The target was a DUF1842 domain-containing protein from Neisseriales, and the sequence used may represent a single domain of it. Its binding site lay mostly across beta strands, where aromatic and aliphatic side chains mixed with threonines, and extended into neighbouring loops.

Target sequence: MANTIHITASDNQVILTAYVWGNSYQIADIKSGNSNPVNVTINLKQGQYTGPLSLDGVDTPLSGTYNVYLAPGQYTLVGTGINWGGPQSFAVSLNGAALKTQYSNPEEGVVWASVPTKLQQ

The starting design was a 75-residue minibinder: GKVIFYIEDEYSEEEKEIIRKRAKEFAEKIKELLKKEGGDYFINLFAEPNDNLMAQVVTKKGKFSYSYEDLVLNQ

A model of the two together, with the target as the first chain:
Amino acid sequence: MANTIHITASDNQVILTAYVWGNSYQIADIKSGNSNPVNVTINLKQGQYTGPLSLDGVDTPLSGTYNVYLAPGQYTLVGTGINWGGPQSFAVSLNGAALKTQYSNPEEGVVWASVPTKLQQ
Amino acid sequence: GKVIFYIEDEYSEEEKEIIRKRAKEFAEKIKELLKKEGGDYFINLFAEPNDNLMAQVVTKKGKFSYSYEDLVLNQ
């Protein structure tokens, strides 16, 4: 019924943002490290936007199911991956479908971006 | 700096050409805003379902969003 996002890799930082009518709503900001597992589920609940999920798992595994609220609408979901050096890994799915990679770069900084993906909320 | 741009395959070739022209104009306007900053940048351009163009911009100072309608059309 509701949209579900899974984040299973974030080396180092994945930011998910939903765009509509010229506005942006950050959904998630997840930080982790090379060896720390990530298994985060986000349920996008219909409601007034109250801010993103922000998790820092650099020193500890991340897991859990969280709610993020977003008003109904047709959004464009964009994933952005930032690497601080070393190995990089990013894995995000929406409703069981992995976000496709549009951009990747082995250097540090912004090193990954998903194909903009339709999100019906 | 790096600029990436996504155009959905469902657009006709005529529509794609219009969108490319607008995206070029949009990117140049954003680059003008960033010149005073002087650092490296990442500009991610894409269309919304309502034919507006959006930009996600990342620099050393942070993350910013712009819309073509606001930045280029409604100055």

All structures and binding outcomes here were computed from modelled interfaces, and none was measured. Edited positions always belong to the binder, and the target's residues are marked as such.

The first trial changed N to D at position 50, a loop residue that rested against target W21. Placed in the starting design, the edit left predicted binding where it was. D50 kept the contact, probably because the two side chains are so alike in shape. The starting design remained the best design so far.

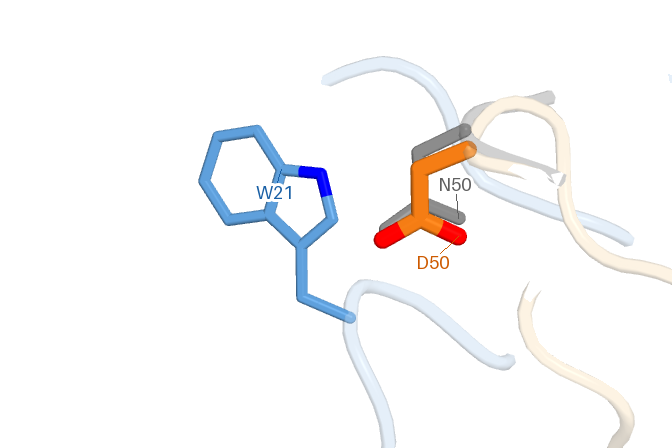
N to D at position 50 beside target W21, with the old side chain gray, the new one orange and the target's residues blue. Dashes in these pictures mark polar contacts in a single prediction; the discussion ignores those that don't recur across predictions.

Next came I to M at position 4, in the binder's first strand, where I4 lay against target Q102 and Y103. Judged against the best design so far, the edit diminished predicted binding and was dropped. M4 touched the same residues, so the contacts did not explain the loss, although a branched isoleucine may suit a strand better than a flexible methionine.

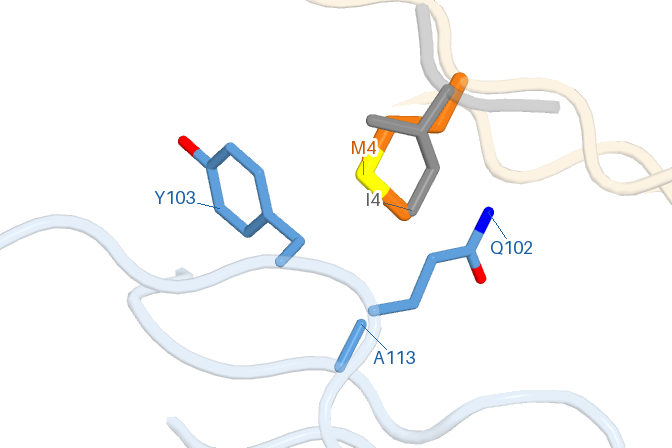
I to M at position 4, with target Q102, Y103 and A113.

One trial combined F to Y at position 46 with Q to W at position 56. F46 sat against target Y19, T76, V78 and P116, while Q56 hydrogen-bonded to target Y19 and T80. The predicted result was a large loss, and neither edit was kept. The variant could not be placed reliably on the target. Added bulk may have crowded the interface, but either edit could have been responsible.

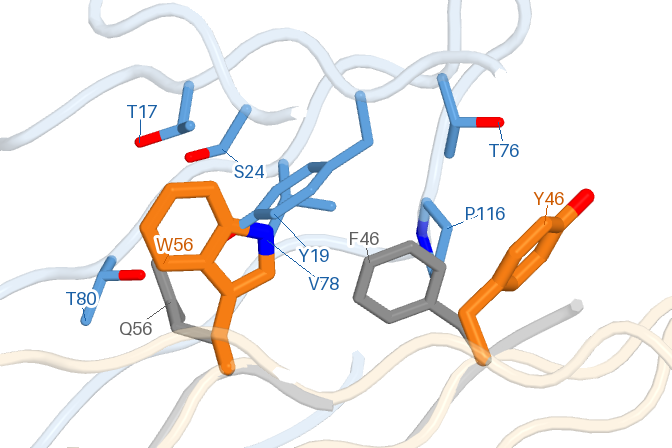
F to Y at position 46 and Q to W at position 56, laid onto the earlier design's pose near target Y19, T76, V78 and T80.

S to F at position 65 replaced a fourth-strand serine that only grazed target Y19 and S24. Its computed effect on binding was unfavorable, so serine stayed. F65 made fuller contact with both residues, a reminder that more contact need not mean a better fit. This spot may prefer a small polar group.

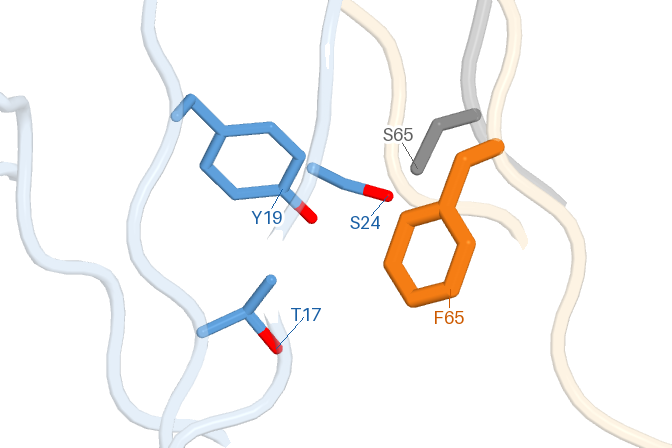
S to F at position 65, with target T17, Y19 and S24.

K to W at position 2 came with P to T at position 49. K2 leaned on target Y103, and P49 brushed target Q74 and T76. Placed in the best design so far, the pair shifted predicted binding unfavorably and was set aside. W2 only skimmed target Y103 and N105, T49 had no steady partner, and binder N50 lost target W21. Either poorer packing at position 2 or a loop loosened by losing its proline could account for this.

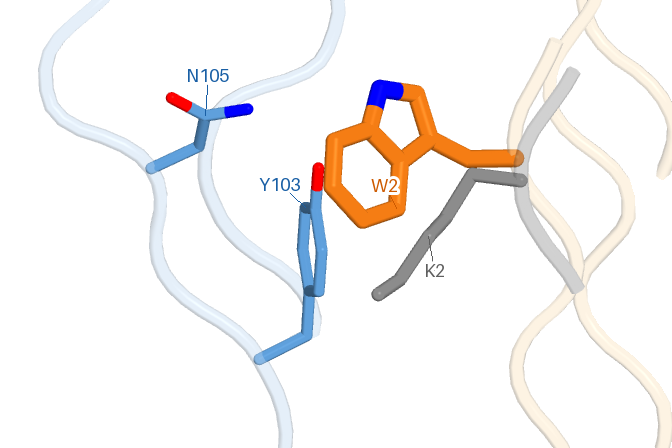
K to W at position 2, with target Y103 and N105.

Y to F at position 6 was paired with S to I at position 65. Y6 lay against target Q102, V115 and P116, while S65 lightly touched target Y19 and S24. Compared with the best design so far, the pair weakened predicted binding and was dropped. F6 kept the tyrosine's contacts, and I65 pressed more closely on the serine's neighbours. Each edit removed a hydroxyl, and the trial could not show which mattered.

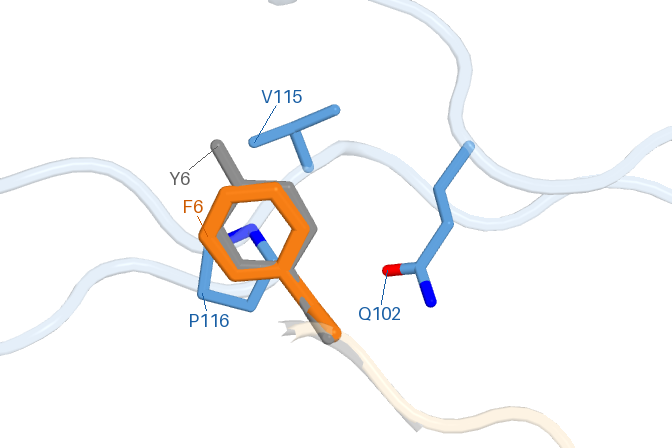
Y to F at position 6, with target Q102, V115 and P116.

Another trial joined E to N at position 48 with S to I at position 67. E48 hydrogen-bonded to the backbone of target V20, W21 and G22 and lay against the first two, while S67 just reached target G22. The prediction was a loss, and both edits were discarded. N48 only grazed target T76, and I67 held no lasting contact. The binder shifted, bringing its F64 onto target I15, T80 and I82 and taking its K63 off I15. Losing the carboxylate may have released an anchor, though that edit was not tested alone.

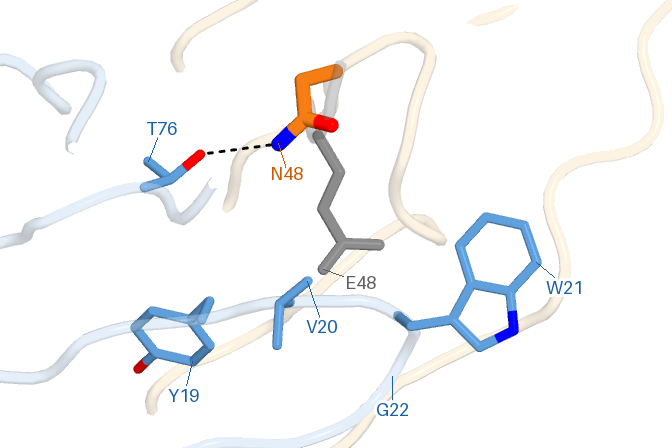
E to N at position 48, with target V20, W21, G22 and T76.

Q to E at position 56 put a charge on the third-strand residue that hydrogen-bonded to target Y19 and T80. The computed effect on binding was strongly favorable, and the edit was carried forward. E56 kept both bonds and also packed against target Y19, while binder K63 gained a hydrogen bond to target T17. A carboxylate probably accepts hydrogen bonds from these hydroxyls more strongly than a neutral amide does, without needing extra room.

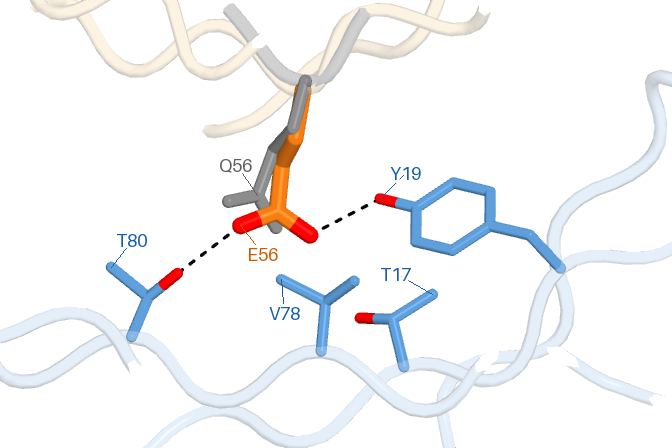
Q to E at position 56, with target T17, Y19, V78 and T80.

K to R at position 2 altered a lysine that now made only glancing contact with target Y103 and N105. In the best design so far, the edit left predicted binding about the same and was not kept. R2 packed against target Y103 and hydrogen-bonded to it, but the cost of ordering a long side chain may have offset that.

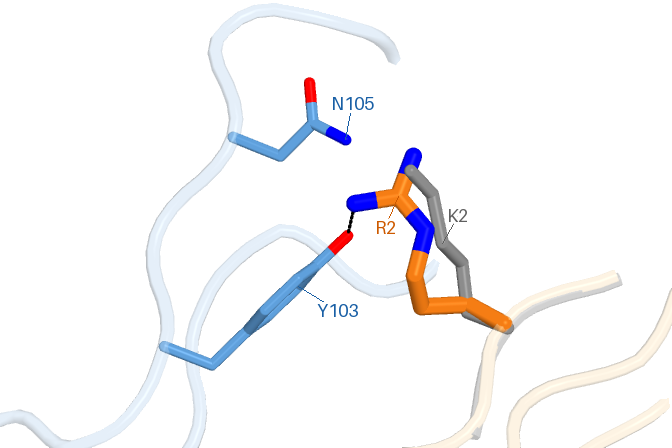
K to R at position 2, with target Y103 and N105.

F to Q at position 46 was tried with M to L at position 54. F46 contacted target Y19, T76, V78 and P116, and M54 lay on target Y19 and G22. Against the best design so far, the pair greatly diminished predicted binding and was rejected. No dependable bound arrangement emerged. Removing an aromatic ring from a largely hydrophobic patch was a plausible cause, though the leucine may have contributed.

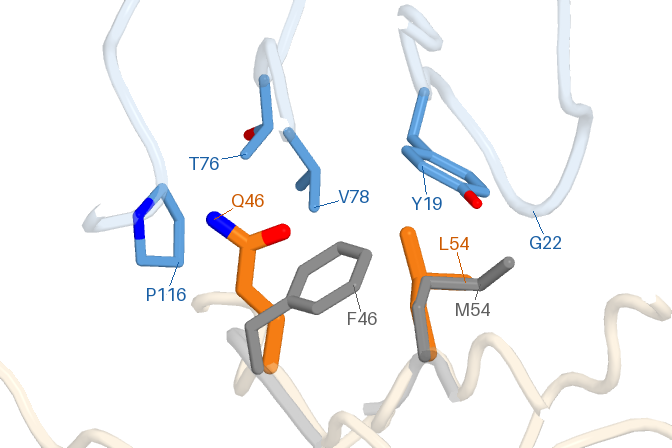
F to Q at position 46 and M to L at position 54, laid onto the earlier design's pose near target Y19, G22, V78 and P116.

A to N at position 47 accompanied K to L at position 63. A47 scarcely reached target T76, while K63 rested on target I15 and hydrogen-bonded to target T17. The predicted result was a gain, and both edits were carried forward. N47 made a backbone hydrogen bond with target T76, L63 kept the I15 contact without the T17 bond, and binder E48 gained contact with target Y19. Leucine may be a better hydrophobic partner for I15, but the credit could not be divided.

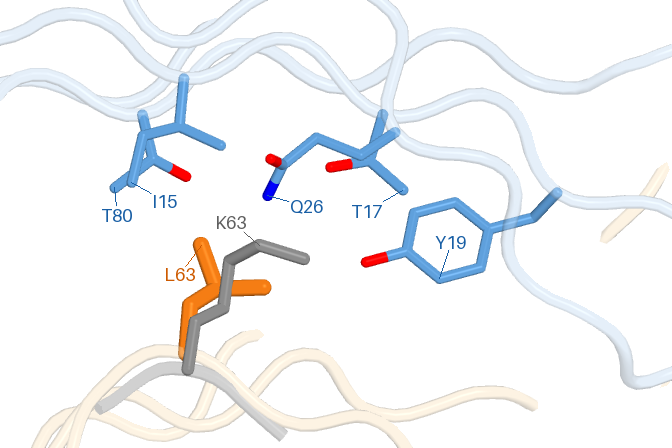
K to L at position 63, with target I15, T17 and T80.

M to S at position 54 shortened a side chain that lay against target G22. The modelled effect on binding was unfavorable, so methionine stayed. S54 hardly reached G22, and although binder S67 now touched that residue, binder E48 lost its bond to the backbone of target V20. Serine was probably too short to cover this surface.

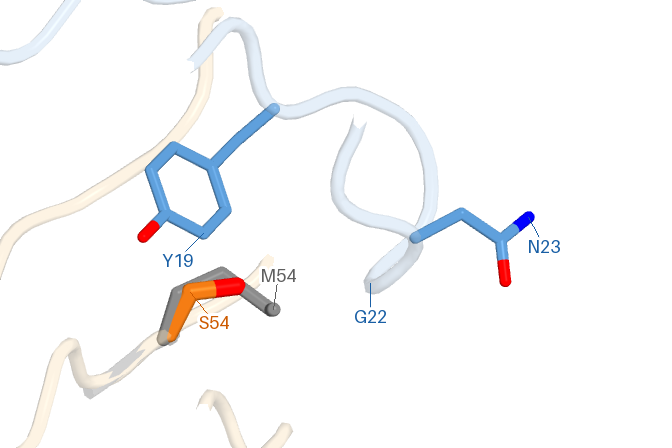
M to S at position 54, with target Y19, G22 and N23.

Y to R at position 6 replaced the ring that spanned target Q102, V115 and P116. Placed in the best design so far, the edit shifted predicted binding unfavorably and was dropped. R6 retained only V115, and binder E48 again lost its bond to target V20. A flexible, charged chain likely covered the valine and proline less well than a flat ring.

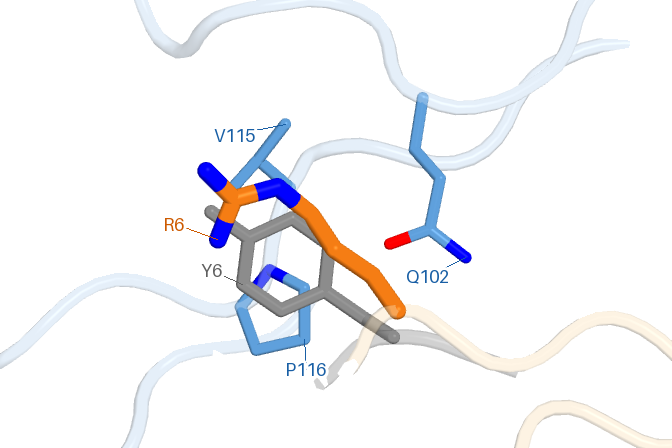
Y to R at position 6, with target Q102, V115 and P116.

N to V at position 44 changed a second-strand residue in faint contact with target V78, Q102 and A113. Relative to the best design so far, it sharply reduced predicted binding and was discarded. V44 still grazed V78 and Q102, binder Y6 gained a backbone hydrogen bond with target Q102, and binder P49 lost target Y75. These modest changes did not explain so large a loss.

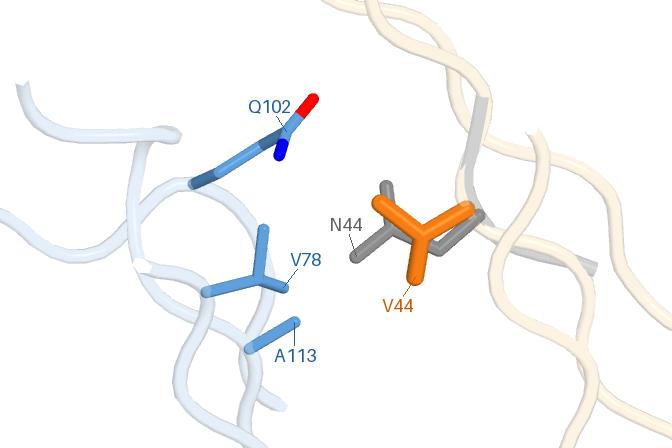
N to V at position 44, with target V78, Q102 and A113.

Y to I at position 6 put a branched aliphatic side chain where tyrosine met target Q102, V115 and P116. The prediction was a loss, and tyrosine stayed. I6 touched Q102 and made a backbone hydrogen bond with it but no longer reached V115 or P116. As with arginine, this suggested that the ring's reach across the target loop mattered.

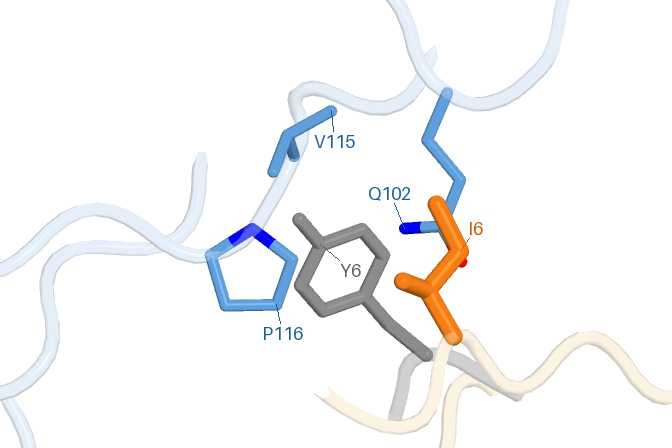
Y to I at position 6, with target Q102, V115 and P116.

E to Y at position 48 was combined with P to T at position 49. E48 lay against target Y19, V20 and W21 and bonded to the target backbone from V20 to G22, while P49 rested on target Q74 and Y75. The computed effect was unfavorable, and neither edit was kept. Y48 touched V20 and W21 without the hydrogen bonds, and T49 had no steady contact. Binder N50 lost target W21, although binder M54 gained target Y19. The missing carboxylate, the missing proline or both may have loosened the hold on the target loop.

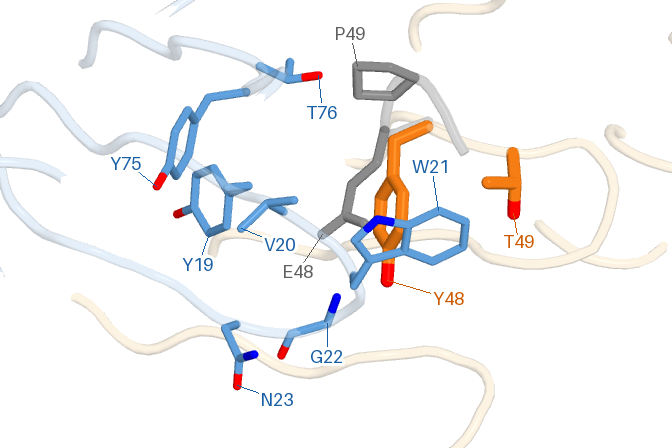
E to Y at position 48 and P to T at position 49, with target V20, W21, G22 and Y75.

S to M at position 65 replaced a serine that by now lay against target Y19 and hydrogen-bonded to target S24. In the best design so far, the edit weakened predicted binding and was dropped. M65 spread over target Y19, G22, N23 and S24 but lost the hydrogen bond. Like the phenylalanine result, this pointed to a preference for a small polar residue.

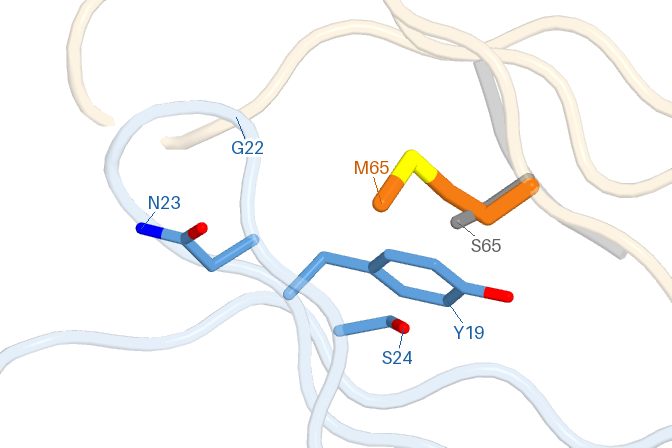
S to M at position 65, with target Y19, G22, N23 and S24.

E to D at position 48 shortened the acidic side chain that touched target Y19, V20 and W21 and bonded to the target backbone from V20 to G22. Judged against the best design so far, it improved predicted binding and was kept. D48 still touched Y19 and V20 and bonded to the backbone of W21 and G22. Binder N50 gained a bond to the backbone of target W21, and binder N52 and M54 gained contact with target G22 and Y19, respectively. Binder F46 lost target T76, and binder S65 lost its bond to target S24. The shorter side chain may have drawn its neighbours closer while preserving the carboxylate's hold.

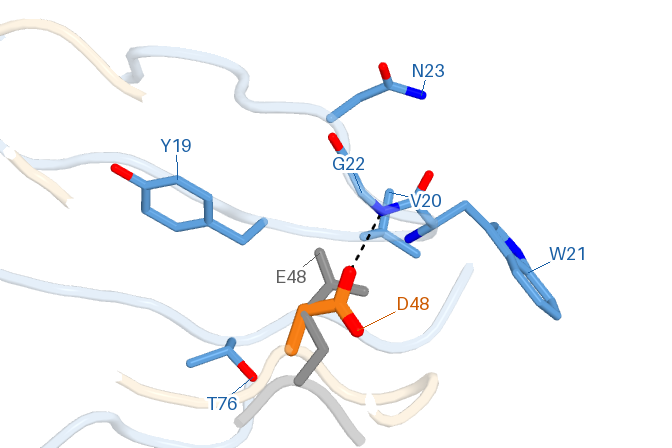
E to D at position 48, with target Y19, V20, W21 and G22.

The best design overall carried A to N at position 47, E to D at position 48, Q to E at position 56 and K to L at position 63. Its interface was modelled with confidence, and its predicted binding was far better than that of the starting design.

Final sequence: GKVIFYIEDEYSEEEKEIIRKRAKEFAEKIKELLKKEGGDYFINLFNDPNDNLMAEVVTKKGLFSYSYEDLVLNQ

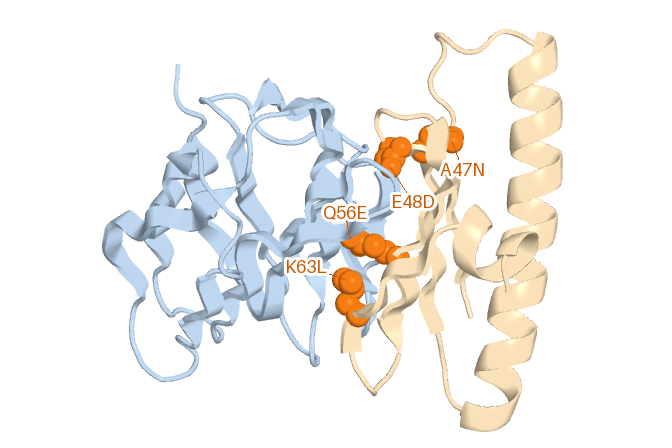
The final complex, with the target pale blue, the binder pale orange and the side chains that differ from the start as orange spheres.

For this target, the predictions favored two acidic anchors on the binder. Glutamate at position 56 met the hydroxyls of target T17, Y19 and T80, and aspartate at position 48 held the backbone of target W21 and G22. Around them, the favored design placed aromatic rings on hydrophobic patches, with F46 on target Y19, V78 and P116 and Y6 on target V115 and P116. It kept a long methionine at position 54 over target Y19 and G22, and a branched isoleucine at position 4 against target Y103. Binder L63 and N47 were favored as a pair, while binder F42 and V58 covered target V110 but were never varied.

The predictions also favored keeping small polar residues at binder positions 44 and 65, however slight their contacts first looked. They argued against hydrophobic replacements there, against losing the ring at position 6 and against shrinking position 54 to serine. On the less certain evidence of paired edits, they also disfavored removing the charge at position 48, the proline at position 49 or the ring at position 46, and adding bulk at positions 46 and 56.